Designing a minibinder against a DUF3299 domain-containing protein

The binder covers a surface made mostly of strands and loops, where aromatic rings, methionines and prolines lie among charged side chains. This surface belongs to a DUF3299 domain-containing protein from a Saprospiraceae bacterium.

The target sequence, possibly one domain of the protein: MLFLISFTRSNPLCDHTTKNVLFQPDHIVHSHYFENVENGYIPTLTLHNQQLKIKDTINWKILNQLEYKEQEHDAYGTVMMPVFSKEVKAFDKKRVVIKGYILPVDRKTYALSKNVYAACFFCGKAGPETVMGLTFKESPGRIKMDTYATISGILKINGTDVEDWMYSLTDVEIIHMKE

The starting binder, three helices in 72 residues: MDEILELQIDSLEELAEEFKNDPDDKLAEELSKRAEKAIEYYYSGDDESAAELIREVIKLYFVYEYKQIAKN

Here is the predicted structure of the unmutated complex.
């Protein structure tokens, strides 16, 4: 009997497989400081950008440094809200750089995800600490599901509003899209 | 948009069944109702209402996940 389900290519999406993703590098990073700096380089900007990448670069391991605290809500009962690590708190409200998969969540909303869509939060396969809501500085145009990118944005952490993203980035710019 | 919405609806169809399996949780009941309504909008051709309701479902889904963490 056939039970090789991992290769069926037929969905439901979150259920068994992902095949709706053709990895296509079809977006160009429009924030080209190096290209838009007339003659190659503005040394101060280059140094500042490199310092931002080193000093303000975060990753999913850092974002996974959290504990949960029990909290009672009139509408929802007992919930576990994140208590962020000292390192994560130090990045709050600062421009950070992070890599991940860009997931179009709906017509107006994108997320950055640690995981590809089939294994992500929206499929019930990973926790809320593995996604970030994205608000772009300028509309990025269409971005294909699971596009891997390096982005920068202003980090907002949320340990108090149960109806909002745990992590989000505002003023988002794409630095680099893979292929 | 159709490809993204279709993917979200497939996800909601599975999540809606999961929510129904938690009948004593008022939030799971609310999520199930909203997920089913979004699916209904989608199959009736009202993609805009489906997409808007999905955004609301995502917000409540964060709450649901915070509750599930307490159970694990």
């Amino acid at each position: 009997m056939l039970f090789l389900i991992s290769f069926t290519r037929s969905n439901p999406l979150c259920d068994h497989t992902t095949k709706n993703v053709l990895f296509q590098p079809d977006h160009i990073v429009h924030s080209h400081y190096f290209e838009n700096v007339e003659n190659g380089y503005i040394p101060t900007l280059t140094l500042h950008n490199q310092q931002l990448k080193i000093k303000d670069t975060i990753n999913w391991k850092i974002l996974n440094q959290l504990e949960y605290k029990e909290q009672e809500h009139d509408a929802y009962g007992t919930v576990m809200m994140p208590v962020f690590s000292k390192e994560v708190k130090a990045f709050d409200k600062k421009r950070v750089v992070i890599k991940g998969y860009i997931l179009p969540v709906d017509r107006k909303t994108y997320a950055l995800s640690k995981n590809v869509y089939a294994a992500c939060f929206f499929c019930g396969k990973a926790g809320p600490e593995t996604v970030m809501g994205l608000t772009f500085k300028e509309s990025p145009g269409r971005i294909k599901m699971d596009t891997y990118a390096t982005i920068s944005g202003i980090l907002k952490i949320n340990g108090t509003d149960v109806e909002d993203w745990m992590y989000s980035l505002t003023d988002v710019e794409i630095i680099h899209m893979k292929e | 948009m159709d490809e993204i919405l279709e993917l979200q609806i497939d996800s909601l169809e599975e999540l809606a069944e999961e929510f129904k399996n938690d009948p004593d949780d008022k939030l799971a009941e609310e999520l199930s109702k909203r997920a089913e309504k979004a699916i209904e909008y989608y199959y009736s051709g009202d993609d805009e209402s489906a997409a808007e309701l999905i955004r609301e479902v995502i917000k409540l889904y964060f709450v649901y996940e915070y509750k599930q963490i307490a159970k694990n």

Every structure and effect here comes from computational prediction of the interface, and none from measurement.

1. L7F/Q8L changes the first helix, where L7 touches target L13 and M145, and Q8 hydrogen-bonds to the backbone of target V105. Judged against the starting design, the variant's predicted hold is neither firmer nor looser, so the start remains the running best. The binder shifts, bringing F7 to target A118 and L8 to target F122. New nonpolar contacts may offset the hydrogen bonds lost by binder Q8 and S11.

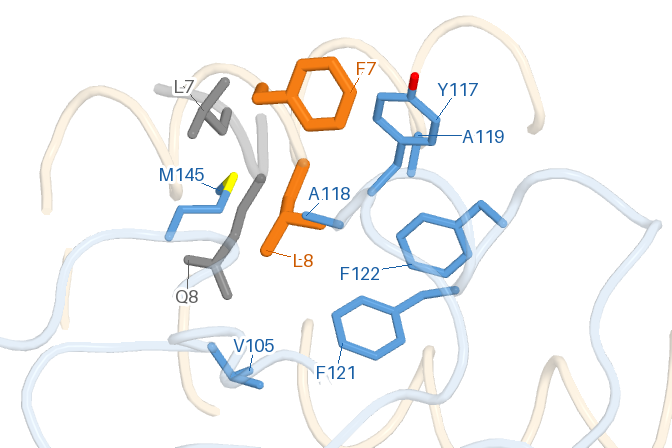
L7F/Q8L near target V105, A118 and F122, with old side chains gray, new ones orange and target residues blue. These views use one predicted model apiece and draw its polar contacts as dashes; the text follows the consensus of the predictions, so the two can differ.

2. M1V replaces the first residue, which lies against target D106 and R107. The predicted effect on binding is about neutral, and the mutation is dropped. V1 makes no lasting contact, suggesting that the methionine's contacts contribute little.

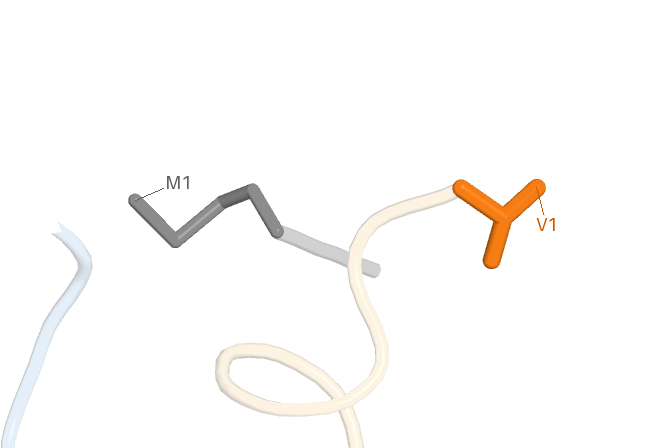
M1V, with the old binder laid onto the new pose and no target residue near enough to draw.

3. I4A/D22I alters I4, which touches target P104, and D22, a loop residue without a steady partner. With both in place, predicted binding rises, making this the running best. A4 meets target P104 and V105, while binder Q8 loses its bond to V105. A smaller side chain may let the helix settle better, but neither mutation is tested alone.

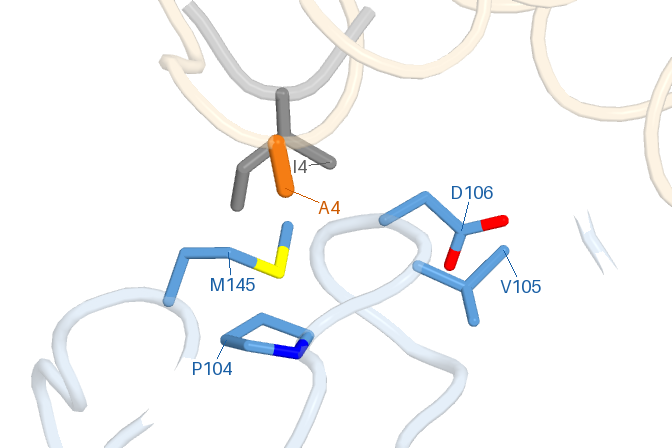
I4A beside target P104, V105 and D106.

4. E3D/L7N/F62Y spans two helices. E3 has no steady contact, L7 touches target Y117 and M145, and F62 sits among target F121, P128, D164 and W165. The modelled interaction suffers greatly, and the variant is discarded. It cannot be placed reliably on the target. Adding polar groups at two hydrophobic contacts is a plausible cause.

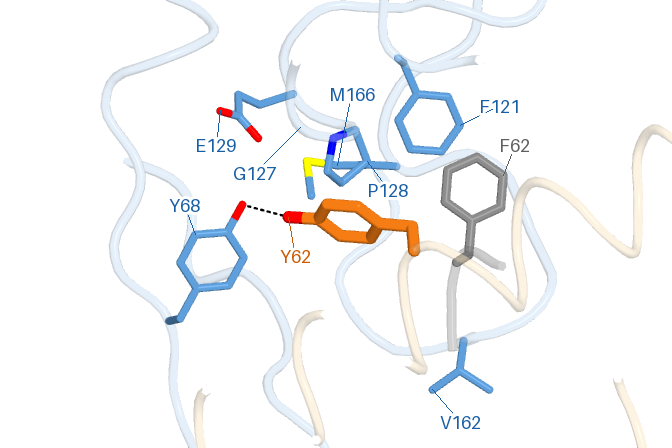
F62Y near target F121, P128 and M166.

5. L5A shortens a first-helix leucine that only grazes target V105. The variant is predicted to bind better and becomes the running best. A5 has no steady partner, but the binder moves: I58 reaches target V105 and W165, and Y61 hydrogen-bonds to the backbone of target F121. The gain therefore seems indirect.

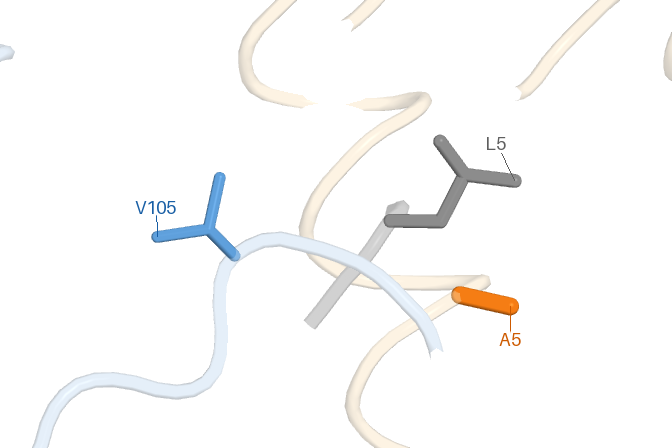
L5A beside target V105.

6. Q8N/A70G changes Q8, which again bonds to the backbone of target V105, and A70, which rests on target T78, V79 and M80. Against the running best, the predicted hold is far looser, and neither mutation is kept. No dependable pose emerges. Asparagine may be too short to make the hydrogen bond, and glycine may loosen the helix end; the two effects cannot be separated here.

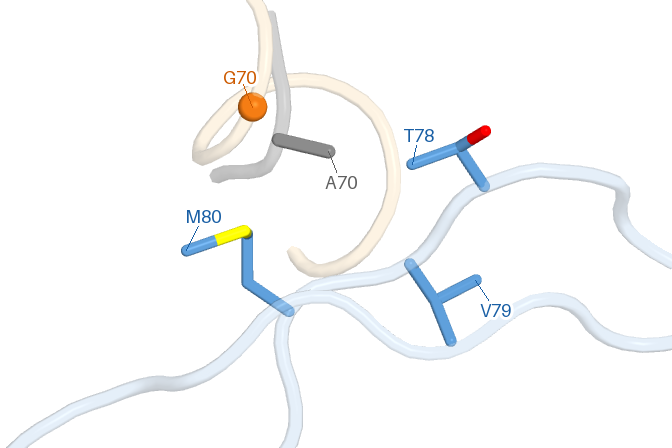
A70G beside target T78, V79 and M80.

7. V63M/Y66M changes the third helix. V63 touches target Y76, V162 and E163, while Y66 lies among target Y68, M81, P82, P128, V162 and M166. The computed effect on binding is strongly detrimental, and the variant is dropped. Its placement is uncertain, but flexible methionines may fill these sites less well than a branched valine and a flat ring.

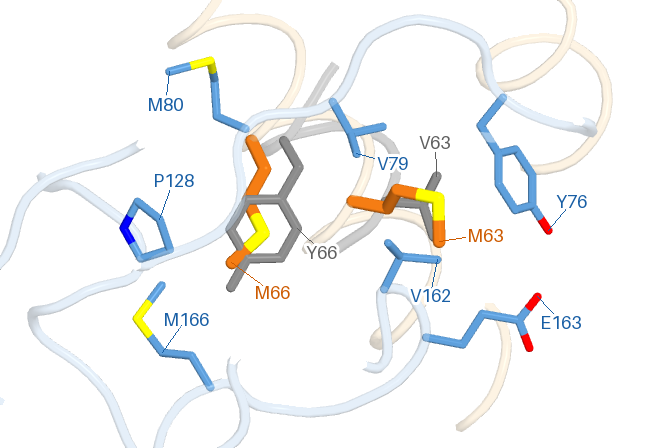
V63M/Y66M among target Y76, P128, V162 and M166.

8. E6Q removes a charge from a first-helix residue with no steady target contact. With it in place, predicted binding falls sharply, so E6 stays. Q6 also lacks a partner, yet the binder shifts and loses contacts with target P104, M145 and Y117. Local contacts do not explain why it moves.

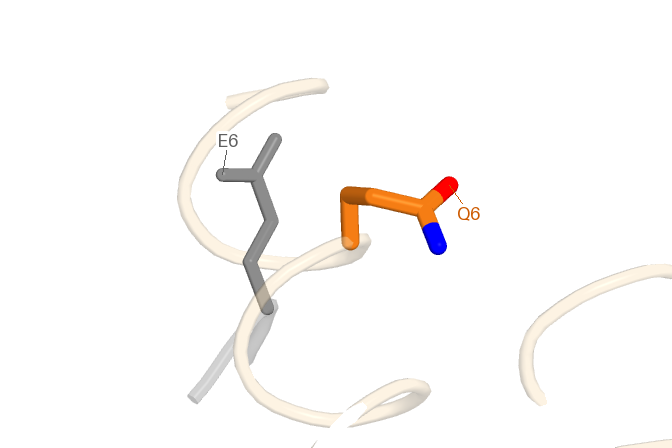
E6Q, with the old binder overlaid on the new pose and no target residue within drawing range.

9. Y61I/F62Y alters neighbouring rings. Y61 touches target F121 and F122 and bonds to the F121 backbone; F62 contacts target F121, P128, D164 and W165. The predicted interaction suffers badly, and the running best stands. I61 still touches F121 but has no hydroxyl for the bond, while Y62 keeps the same neighbours. Either the lost bond or an awkwardly buried new hydroxyl could be responsible.

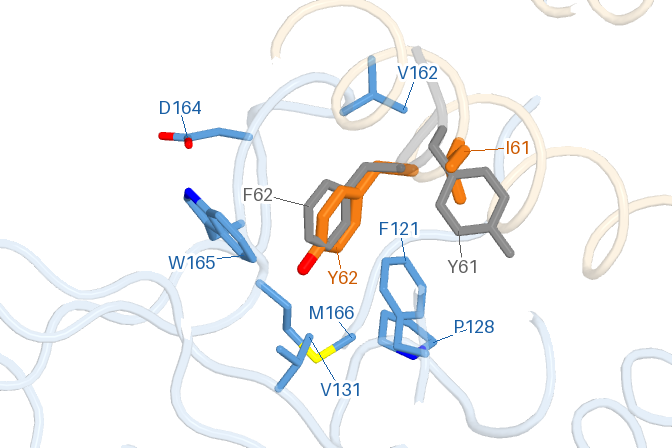
Y61I/F62Y near target F121, P128, D164 and W165.

10. E18H/R55N replaces E18, which touches target R9, and R55, which brushes target D106 and T109. The variant is predicted to bind worse and is set aside. H18 loses the contact, and N55 only skims T109. Each mutation removes a charge near an opposite one on the target, possibly weakening their attraction.

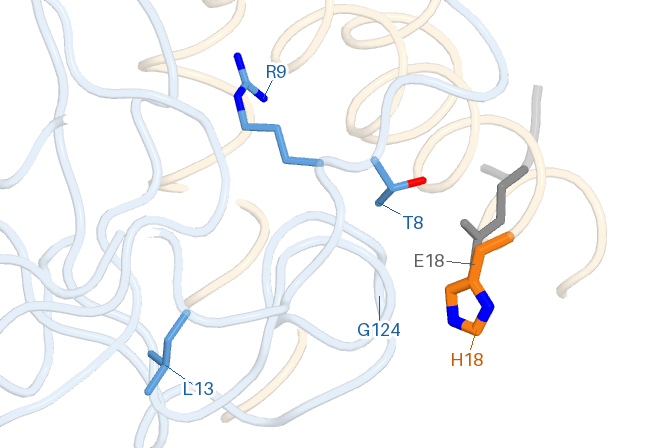
E18H near target T8, R9 and L13.

11. S11W/E65M changes S11, hydrogen-bonded to target Y117, and E65, which lies against target F121. Compared with the running best, the predicted hold is firmer, and both mutations carry forward. W11 rests on target F122 and bonds to its backbone, as binder Y61 now does too; M65 stays on F121. Tryptophan offers a broad ring and a hydrogen-bond donor, and methionine may suit an aromatic neighbour better than glutamate does.

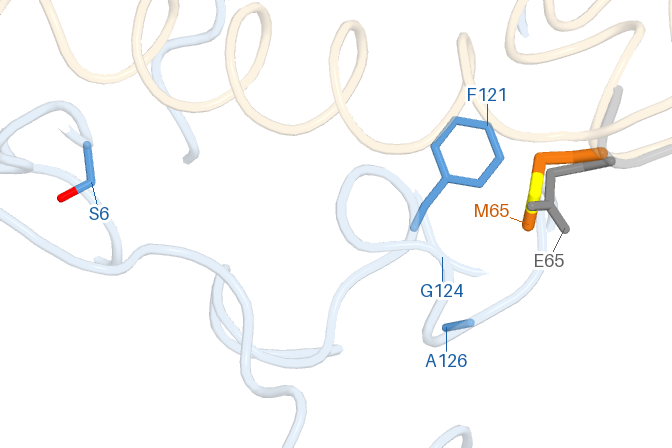
E65M beside target F121, G124 and A126.

12. A5L/E14I changes A5, which has no steady partner, and E14, which lightly contacts target L13, C14 and H16. The predicted effect on binding is detrimental, and the pair is dropped. L5 finds no lasting contact, I14 meets target N11, and binder I58 loses target W165. The cost could come from reversing L5A, from removing a polar group beside this target loop, or both.

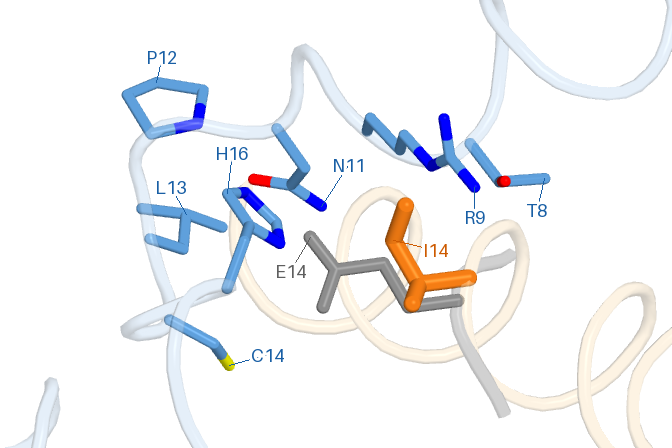
E14I near target N11, L13, C14 and H16.

13. A4E/E14R/F62L changes A4, now without steady contact, E14 at the edge of target L13, C14 and H16, and F62 among target F121, P128, V131, D164 and W165. With these in place, predicted binding stays roughly level, and the running best is unchanged. E4 touches target P104 and R14 target C14, while L62 loses P128 and V131. Leucine seems a tolerable hydrophobic substitute, though the other mutations may mask a cost.

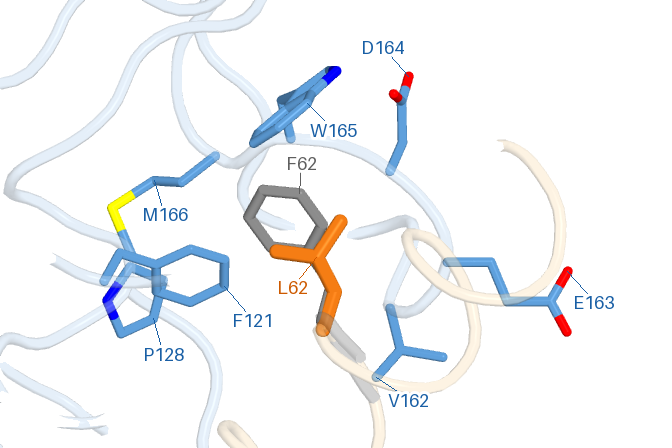
F62L among target F121, P128, D164 and W165.

14. W11S takes away the ring that lies on target F122 and bonds to its backbone. The modelled interaction suffers, so W11 stays. S11 bonds to target Y117 again, but binder D10 loses target L13 and binder F62 loses target V131. This single reversal shows that tryptophan is favored over serine even with M65 present, probably for its fit against F122.

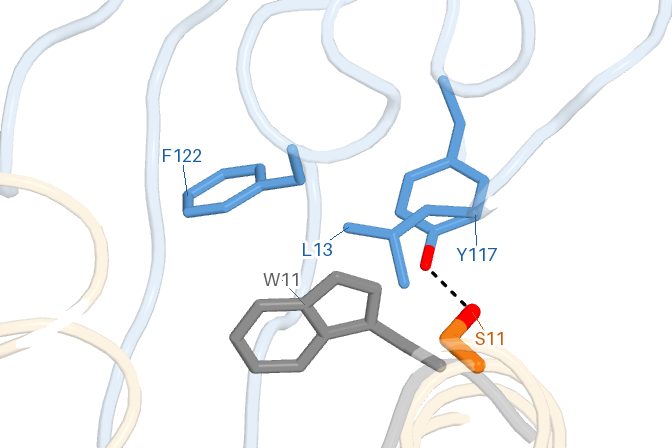
W11S near target L13, Y117 and F122.

15. K59R/F62Y changes K59, which touches target E163, and F62, in its site by target F121, V131 and W165. The variant is predicted to bind far worse and is discarded. R59 keeps E163, while Y62 loses only V131, little change for so large a fall. Every variant carrying F62Y has fared much worse, suggesting that the site resists a hydroxyl, although the mutation never appears alone.

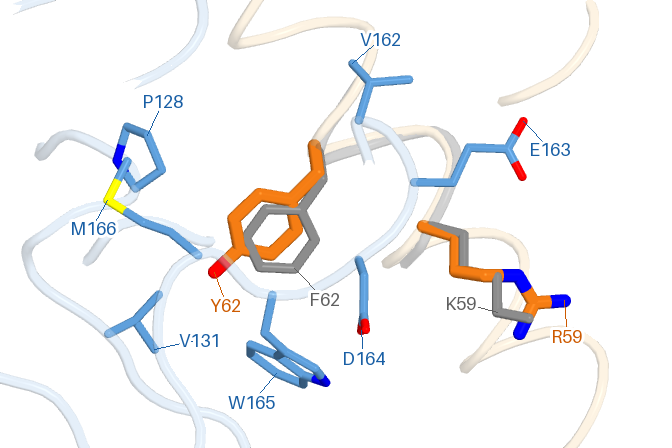
K59R/F62Y near target V131, E163 and W165.

16. A5L/Y41T/A70G changes A5 and second-helix Y41, neither with a steady target contact, and A70, which touches target T78 and M80. Judged against the running best, the predicted hold is firmer, and all three carry forward. L5 reaches target R107, while T41 and G70 have no steady partners. Binder D10 gains a salt bridge to target R9, and binder L7 and E14 reach target P104 and P12, respectively. Better seating of the first helix may outweigh contacts lost along the third. A5L and A70G both appeared in poorer variants, so their effects may depend on context, and no one mutation earns the credit.

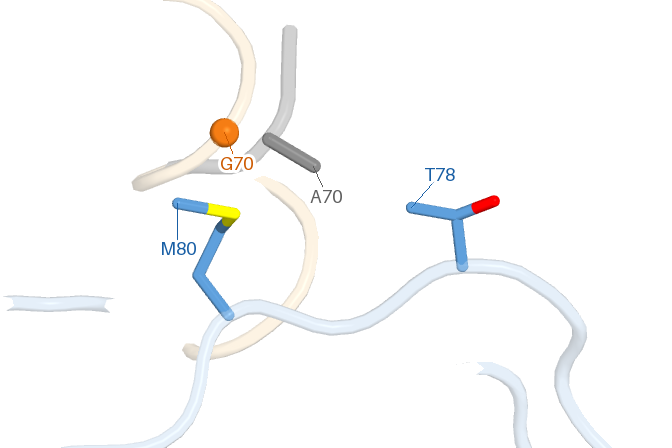
A70G beside target T78 and M80.

17. W11S/Y61L removes two rings that touch target F122. W11 bonds to its backbone, and Y61 to the backbones of target F121, F122 and G124. The predicted effect on binding is detrimental, and both rings are retained. S11 returns to target Y117, while L61 touches F121 without hydrogen bonding. The loss fits the earlier signs that this loop prefers aromatic side chains able to bond to its backbone.

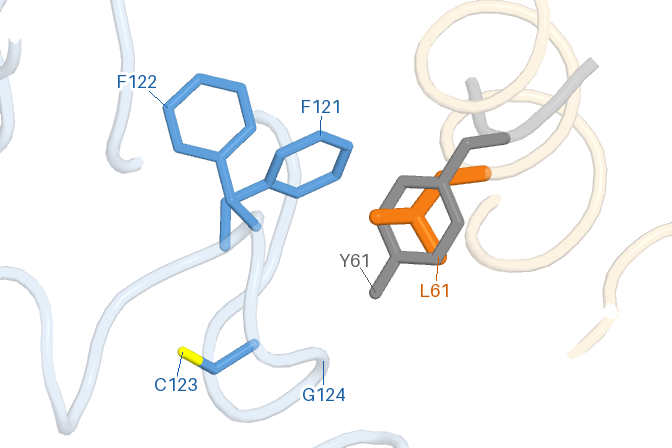
Y61L beside target F121, F122, C123 and G124.

The overall best is variant 16, predicted to bind far better than the start and with a confidently modelled interface. It carries I4A/S11W/D22I/Y41T/E65M/A70G, with position 5 back to leucine.

Its sequence: MDEALELQIDWLEELAEEFKNIPDDKLAEELSKRAEKAIETYYSGDDESAAELIREVIKLYFVYMYKQIGKN

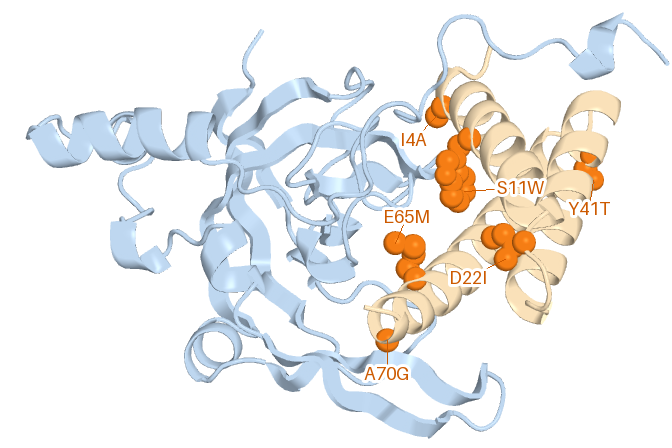
The final complex, with the target pale blue, the binder pale orange and side chains that differ from the start as orange spheres.

The predictions favor a binder whose first and third helices meet around target F121 and F122. Binder positions 11 and 61 do best with rings that also hydrogen-bond to the target backbone, tryptophan and tyrosine respectively, and the evidence is cleanest for W11. Position 62 suits a plain hydrophobic side chain, phenylalanine or perhaps leucine, and M65 adds nonpolar surface against target F121. Binder V63 and Y66 are favored against the patch around target V162.

Along the first helix, the favored design has a hydrophobic residue at 7 and a backbone-binding glutamine at 8, though the nonpolar pair L7F/Q8L does about as well in the starting design. Acidic binder residues at the rim pair with target R9, R107 and R142.

The predictions argue directly against W11S and against E6Q, even though position 6 makes no steady contact. From combined mutations only, they also disfavor tyrosine at 62, aliphatic residues at 61, asparagine at 7 or 8, methionines at 63 and 66, and loss of the charges at 18 and 55.